# Reshaping a minibinder for a recombinase catalytic domain

The target is a protein containing a resolvase/invertase-type recombinase catalytic domain, and the sequence used here may cover only that domain. The site is a stretch of helices and loops where leucines and valines lie among charged and polar side chains.

Target sequence: MENNIVNVYGYIRVSTEGQVKQGYSLAEQRAEIEKYCSSKSYNLIEIFKDEGISGAKANEDEMSIERDGLLDMLTTLKENKIQYIVVLSTNRLWRSELVKVLLHRELKKNNVDIKAINRPNYSVYTQNPSSN

The starting minibinder, 69 residues long: PLHGMTKKERRAYRSAKYKEFKKIIYKKAESGGDTTPLLREFLDFMSLFTEIPTEDQQQFTIVAKYILR

Predicted structure:
Amino acid sequence: MENNIVNVYGYIRVSTEGQVKQGYSLAEQRAEIEKYCSSKSYNLIEIFKDEGISGAKANEDEMSIERDGLLDMLTTLKENKIQYIVVLSTNRLWRSELVKVLLHRELKKNNVDIKAINRPNYSVYTQNPSSN
Amino acid sequence: PLHGMTKKERRAYRSAKYKEFKKIIYKKAESGGDTTPLLREFLDFMSLFTEIPTEDQQQFTIVAKYILR
Repeated sequence: MENNIVNVYGYIRVSTEGQVKQGYSLAEQRAEIEKYCSSKSYNLIEIFKDEGISGAKANEDEMSIERDGLLDMLTTLKENKIQYIVVLSTNRLWRSELVKVLLHRELKKNNVDIKAINRPNYSVYTQNPSSN
Repeated sequence: PLHGMTKKERRAYRSAKYKEFKKIIYKKAESGGDTTPLLREFLDFMSLFTEIPTEDQQQFTIVAKYILR
């Protein structure tokens, strides 16, 4: 029975405090990913998160709190045989073409694709020019 | 080059160099080239700063760390 299981990760993120708040809280993002994975019968192994740097936790003269959710997710893809990373939208994973290109290269090496809830046809392996 | 700079000056210098790194690394990646040496230089450069990075800088730094792991 387990040889047909689709293992996936989820990833959620919010921007830093002091910027215009995004429409979805971390709890709302988590719930949407859980619902999506349940509807697809995906085995959601873990949801990784990154919180933006908040003014309450940052010091003017000190280094920012490091955000390692993305790093932890990426470093464990192979050992958990992950097939998809599920996000609400790809802008949780990148904001620039450089990061997109680098992540696509790495995900292809691991045979991992992205499932974006707001764009059901998105794939790392397509040439669709409308991708973000 | 950071000696004697204010926080504002350090952030501006970091931003300018960051843009240069992005252009060079993007060109290398787009050509299918090996980005490892440039990513290492980028991480070394960013480690000179304690100021809070922008979200874009942080996200790129995380991806660079992953690639270089």

All structures and outcomes here are computed, and none is measured. Each variant is built on the running best, the top-ranked design so far, and is compared with it.

## 1. L39M

The first variant puts L39M in the binder's second helix and is predicted to bind more weakly. Leucine and methionine both only graze target Leu102. Elsewhere, hydrogen bonds disappear between the binder's Gly33 backbone and target Arg105, and between binder Tyr66 and the target's Leu74 backbone. The more flexible methionine may act indirectly, by shifting how the binder's helices sit. The starting design stays.

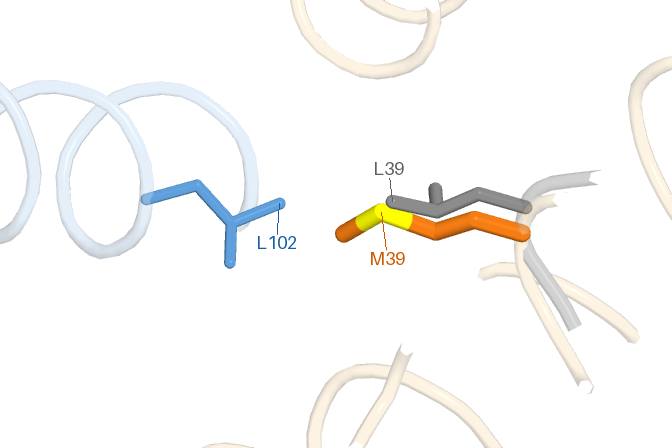
L39M near target Leu102, with the old side chain in gray, the new one in orange and the target in blue. Throughout, dashed lines are the polar contacts of just the one model drawn; only those that persist from model to model count as bonds in the text.

## 2. F60L

With F60L in the third helix, the design is expected to be a far stronger binder. Phenylalanine rests against target Leu98, Val99 and Leu102, whereas leucine reaches only the first two. However, binder Ile52 now meets target Ser54, and binder Asp56 forms a hydrogen bond to target Ser96.

A smaller hydrophobic side chain plausibly lets the helix settle more comfortably against this nonpolar patch. This variant becomes the running best.

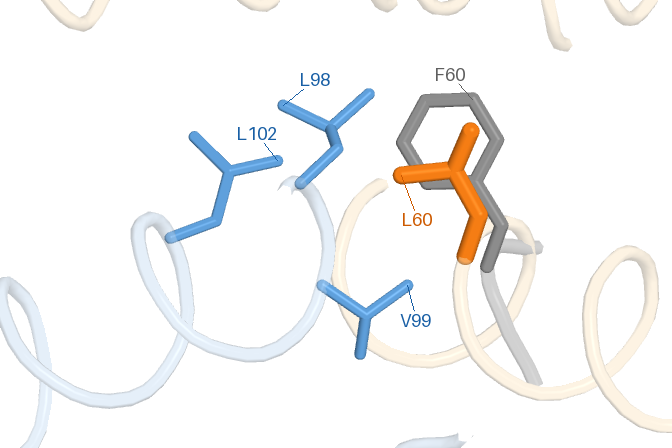
F60L beside target Leu98, Val99 and Leu102.

## 3. I52V

I52V, in the loop before the binder's third helix, leaves the ranking about where it was. Isoleucine touches target Ser54, while the shorter valine has no lasting partner on the target. That contact appears to be worth little, and Ile52 stays.

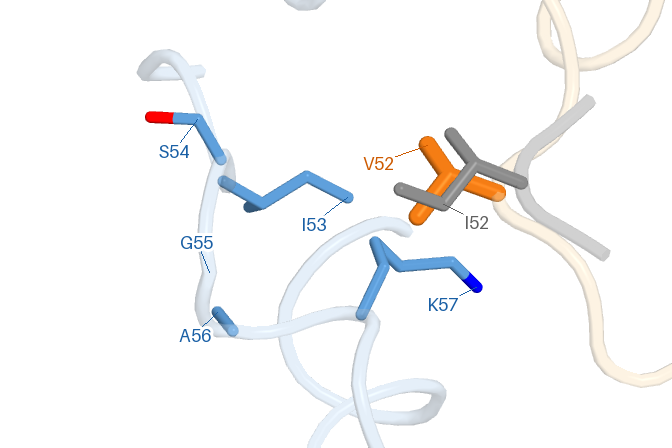
I52V with the target segment from Ile53 to Lys57.

## 4. Y66L

Near the end of the third helix, Y66L is predicted to destabilize the complex. Tyrosine lies against target Leu71, Leu74, Thr75 and Glu106 and hydrogen-bonds to Asn110. Leucine loses both the Leu71 contact and the bond, and binder Ile52 parts from target Ser54. Hydrophobic character alone seems a poor substitute for tyrosine's reach and polar tip.

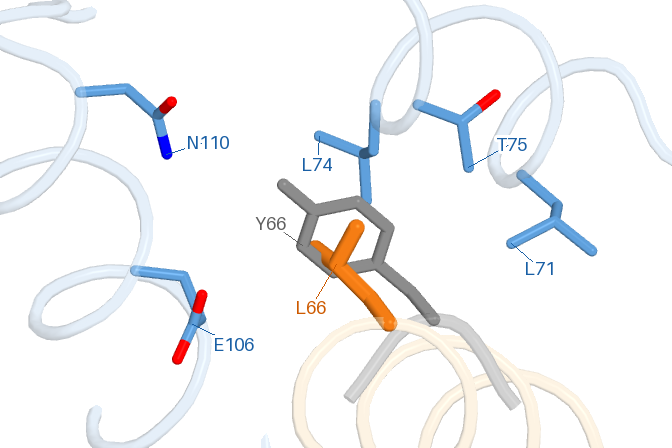
Y66L among target Leu71, Leu74, Thr75, Glu106 and Asn110.

## 5. I52P

The loop replacement I52P makes no clear difference to predicted binding. Proline touches target Ala56 in place of Ser54. Its ring restricts the backbone, which the loop apparently tolerates without benefit, so the running best is unchanged.

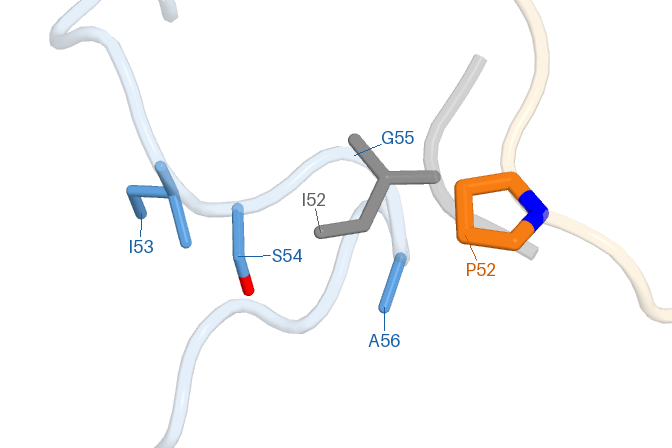
I52P beside target Ile53, Ser54, Gly55 and Ala56.

## 6. Y66E

The calculation strongly disfavors Y66E. Glutamate keeps contact with target Leu71, Leu74 and Thr75, adding a hydrogen bond to Thr75 and a salt bridge to Lys78, but it loses Glu106 and Asn110. Among the shifts elsewhere, binder Arg11 gains a salt bridge to target Glu60.

New polar bonds need not add up to a better interface. Placing a negative charge beside leucines, and near the target's acidic Glu106, probably costs more than they return.

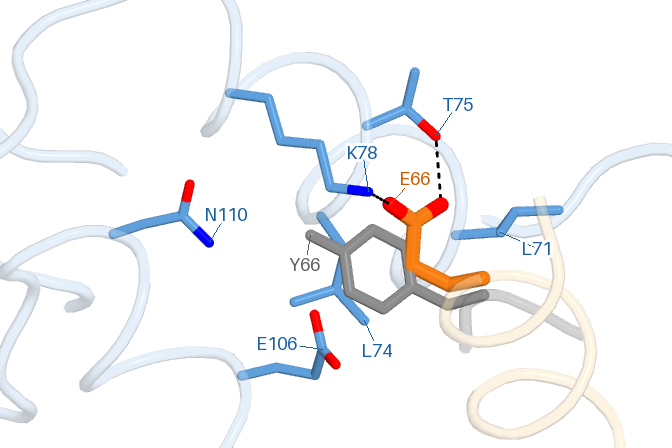
Y66E with target Leu71, Leu74, Thr75, Lys78, Glu106 and Asn110.

## 7. I52L

The I52L variant ranks far worse. Isoleucine contacts target Ser54, but with leucine the binder cannot be placed reliably on the target. There are therefore no trustworthy new contacts to explain why such a similar side chain fares so differently.

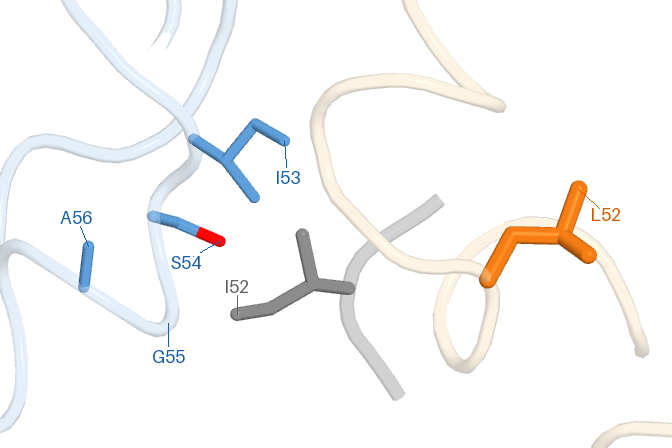
I52L, laid onto the running best's pose, near target Ile53 to Ala56.

## 8. Y26H

In the first helix, Y26H is predicted to bind about as tightly as the running best. Histidine retains tyrosine's contacts with target Glu97 and Leu98 but gives up Val101, and binder Ile52 leaves target Ser54. A smaller ring seems sufficient here, though the replacement is not carried forward.

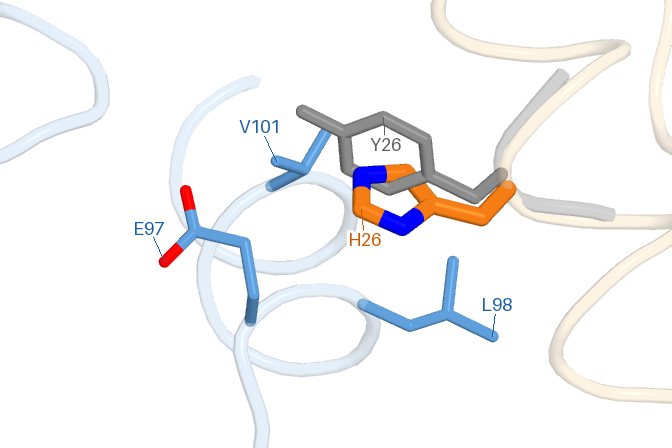
Y26H next to target Glu97, Leu98 and Val101.

## 9. I52G

Removing the loop side chain altogether with I52G is neither favored nor disfavored. The contact with target Ser54 goes, and nothing steady replaces it. Together with valine and proline, this suggests that binder position 52 supplies little of the predicted affinity.

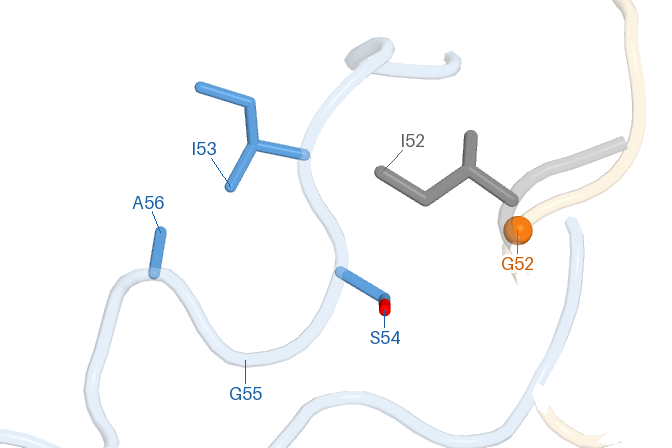
I52G alongside target Ile53, Ser54, Gly55 and Ala56.

## 10. D56H

D56H, early in the third helix, ranks about level with the running best. Aspartate's hydrogen bond to target Ser96 gives way to histidine leaning on target Arg95. Binder Glu55 loses its salt bridge to that arginine, while binder Glu55 and Gln59 gain hydrogen bonds to the target backbone at Thr16 and Leu93, respectively. The gains and losses may simply cancel.

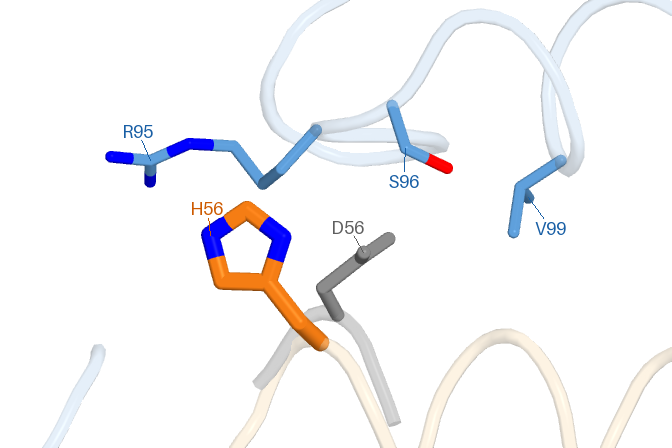
D56H near target Arg95, Ser96 and Val99.

## 11. D56S

Predicted stability also holds steady with D56S. Serine only brushes target Ser96, and binder Gln59 again picks up a bond to the target's Leu93 backbone. The aspartate's hydrogen bond looks dispensable, perhaps because water can satisfy the same groups. With no gain from either replacement, binder Asp56 remains.

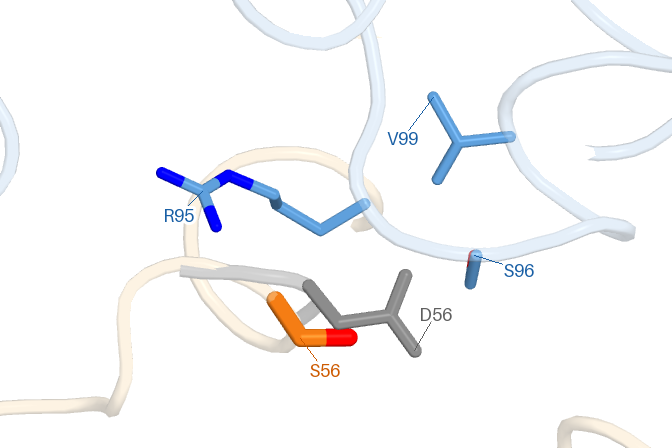
D56S with target Arg95, Ser96 and Val99.

## 12. Y66F

Y66F is expected to give a weaker binder. Phenylalanine still meets target Leu74, Thr75 and Glu106, but loses Leu71 and cannot hydrogen-bond to Asn110. Since the two side chains differ only by a hydroxyl, this is the most direct sign that tyrosine's polar tip matters.

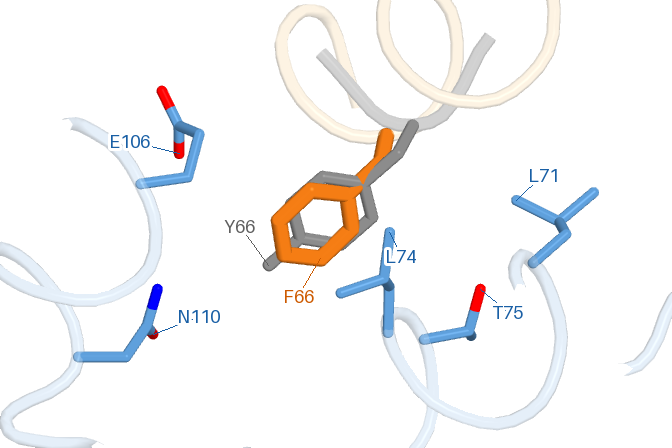
Y66F amid target Leu71, Leu74, Thr75, Glu106 and Asn110.

## 13. I52M

Back in the loop, I52M is predicted to bind far more weakly. The modelled complex becomes too uncertain to say what replaces the contact with target Ser54. Both methionine and leucine might alter the loop's preferred shape, but the contacts offer no explanation.

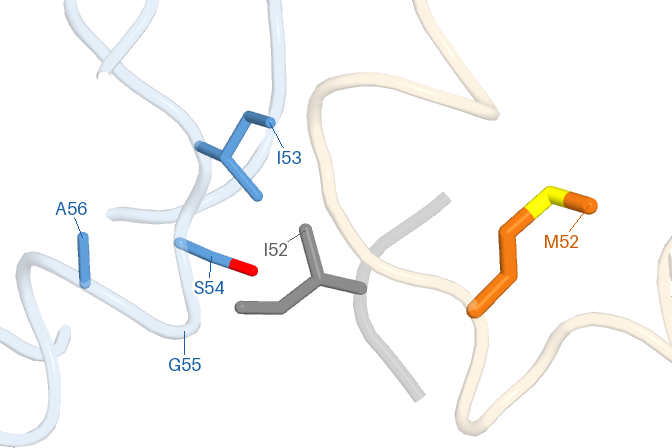
I52M, superimposed on the running best's pose, beside target Ile53 to Ala56.

## 14. V63N

Midway along the third helix, V63N is predicted to destabilize the complex greatly. Valine sits lightly against target Val99, Leu102 and Leu103, and asparagine just as lightly against Leu70, Val99 and Leu103. These neighbors are all hydrophobic, so the amide likely sheds water without finding new hydrogen-bond partners. Even a loosely packed position can be demanding about chemistry.

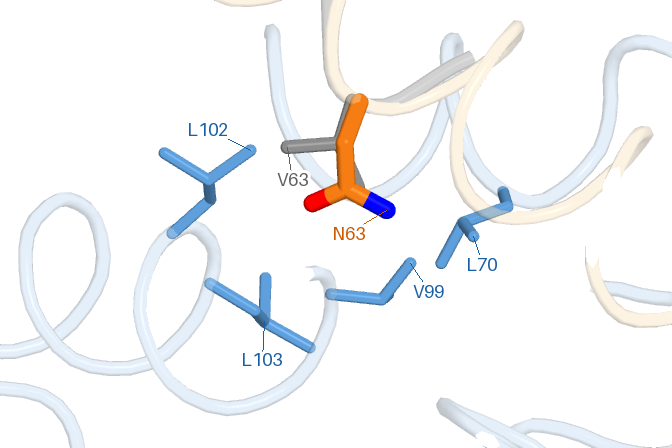
V63N facing target Leu70, Val99, Leu102 and Leu103.

## 15. I62S

One position earlier, I62S is predicted to bind more tightly. Isoleucine lies against target Leu70 and Leu71; serine keeps Leu70 and hydrogen-bonds to target Asp68. Binder Gln58 also gains a hydrogen bond to target Arg13, binder Gln59 touches the same arginine, and binder Lys65 takes over the contact with target Leu71.

A small hydroxyl side chain seems to suit this boundary between nonpolar and charged surface, and may let its neighbors approach more closely. The running best now carries F60L and I62S.

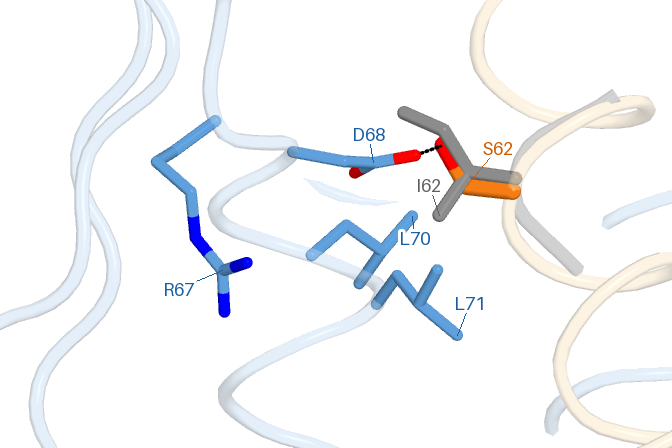
I62S near target Arg67, Asp68, Leu70 and Leu71.

## 16. G33D

G33D, in the loop after the first helix, ranks much the same as the new running best. Like glycine, aspartate makes only glancing contact with target Arg105. The opposite charges form no steady salt bridge, and the binder keeps Gly33.

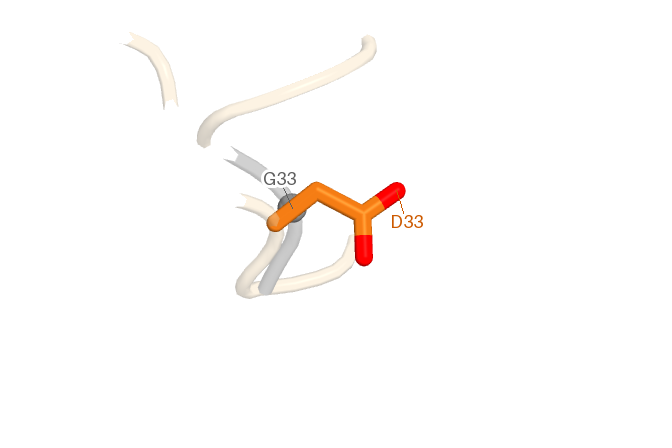
G33D, with no target residue close enough to be drawn.

## 17. Q59Y

Expected binding is essentially unchanged by Q59Y in the third helix. Glutamine contacts target Arg13, Trp94 and Val99 and hydrogen-bonds to the backbone of Arg92 and Arg95. Tyrosine spreads further across this target surface, keeps the Arg92 bond and trades the Arg95 bond for one to Arg13. Meanwhile, binder Val63 loses contact with target Leu102, which may offset the broader footprint. Glutamine stays.

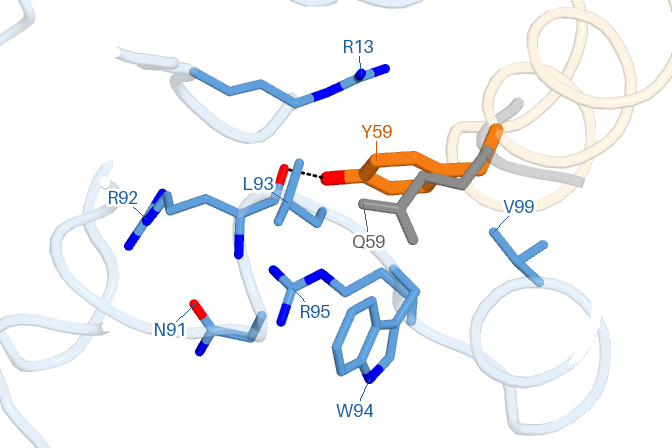
Q59Y with target Arg13, Asn91 to Arg95, and Val99.

## 18. S31R

The calculation is indifferent to S31R in the first helix. Neither serine nor arginine holds a steady contact with the target, so the added length and charge presumably have nothing to act on. The replacement is not kept.

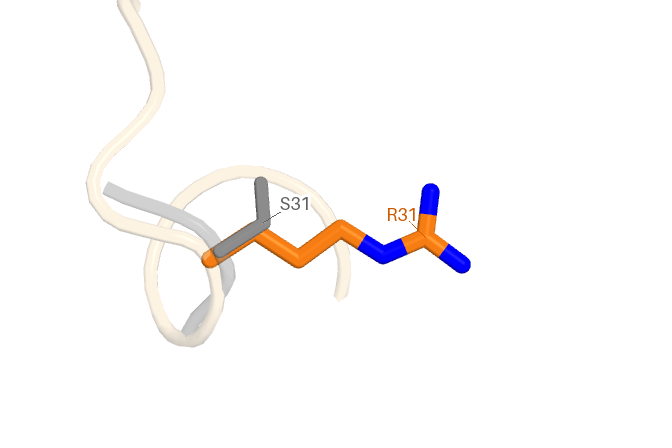
S31R, with no target residue within drawing distance.

## The resulting design

The best design overall combines F60L and I62S: PLHGMTKKERRAYRSAKYKEFKKIIYKKAESGGDTTPLLREFLDFMSLFTEIPTEDQQQLTSVAKYILR

It ranks far better than the start, and its interface is predicted with confidence.

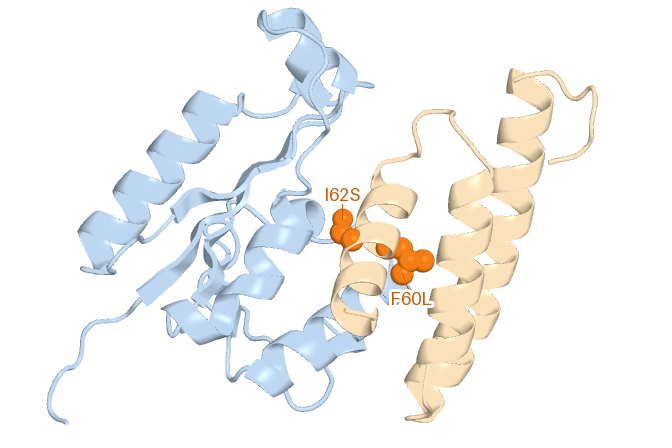
The whole final complex, with the target in pale blue, the binder in pale orange and the side chains from F60L and I62S as orange spheres.

## What this target wants

In the predictions, the binder's third helix carries most of the interface. They favor leucine over phenylalanine at position 60, against target Leu98 and Val99, and nonpolar valine at 63, near target Leu102. At 62 they favor a small hydrogen-bond donor for target Asp68. At 66 they favor tyrosine, whose ring covers target Leu74, Thr75 and Glu106 while its hydroxyl reaches Asn110.

Around this core, binder Glu55, Gln58 and Gln59 make polar contacts with target Arg13, Ser15, Arg92 and Arg95, and the first helix covers target Leu98. Binder positions 26, 31, 33, 56 and 59 accept the replacements tried without predicted gain.

The calculations argue against asparagine at binder position 63, against removing the hydroxyl or adding a negative charge at 66, and against methionine at 39. Loop position 52 tolerates isoleucine, valine, proline or glycine, but leucine and methionine there are strongly disfavored.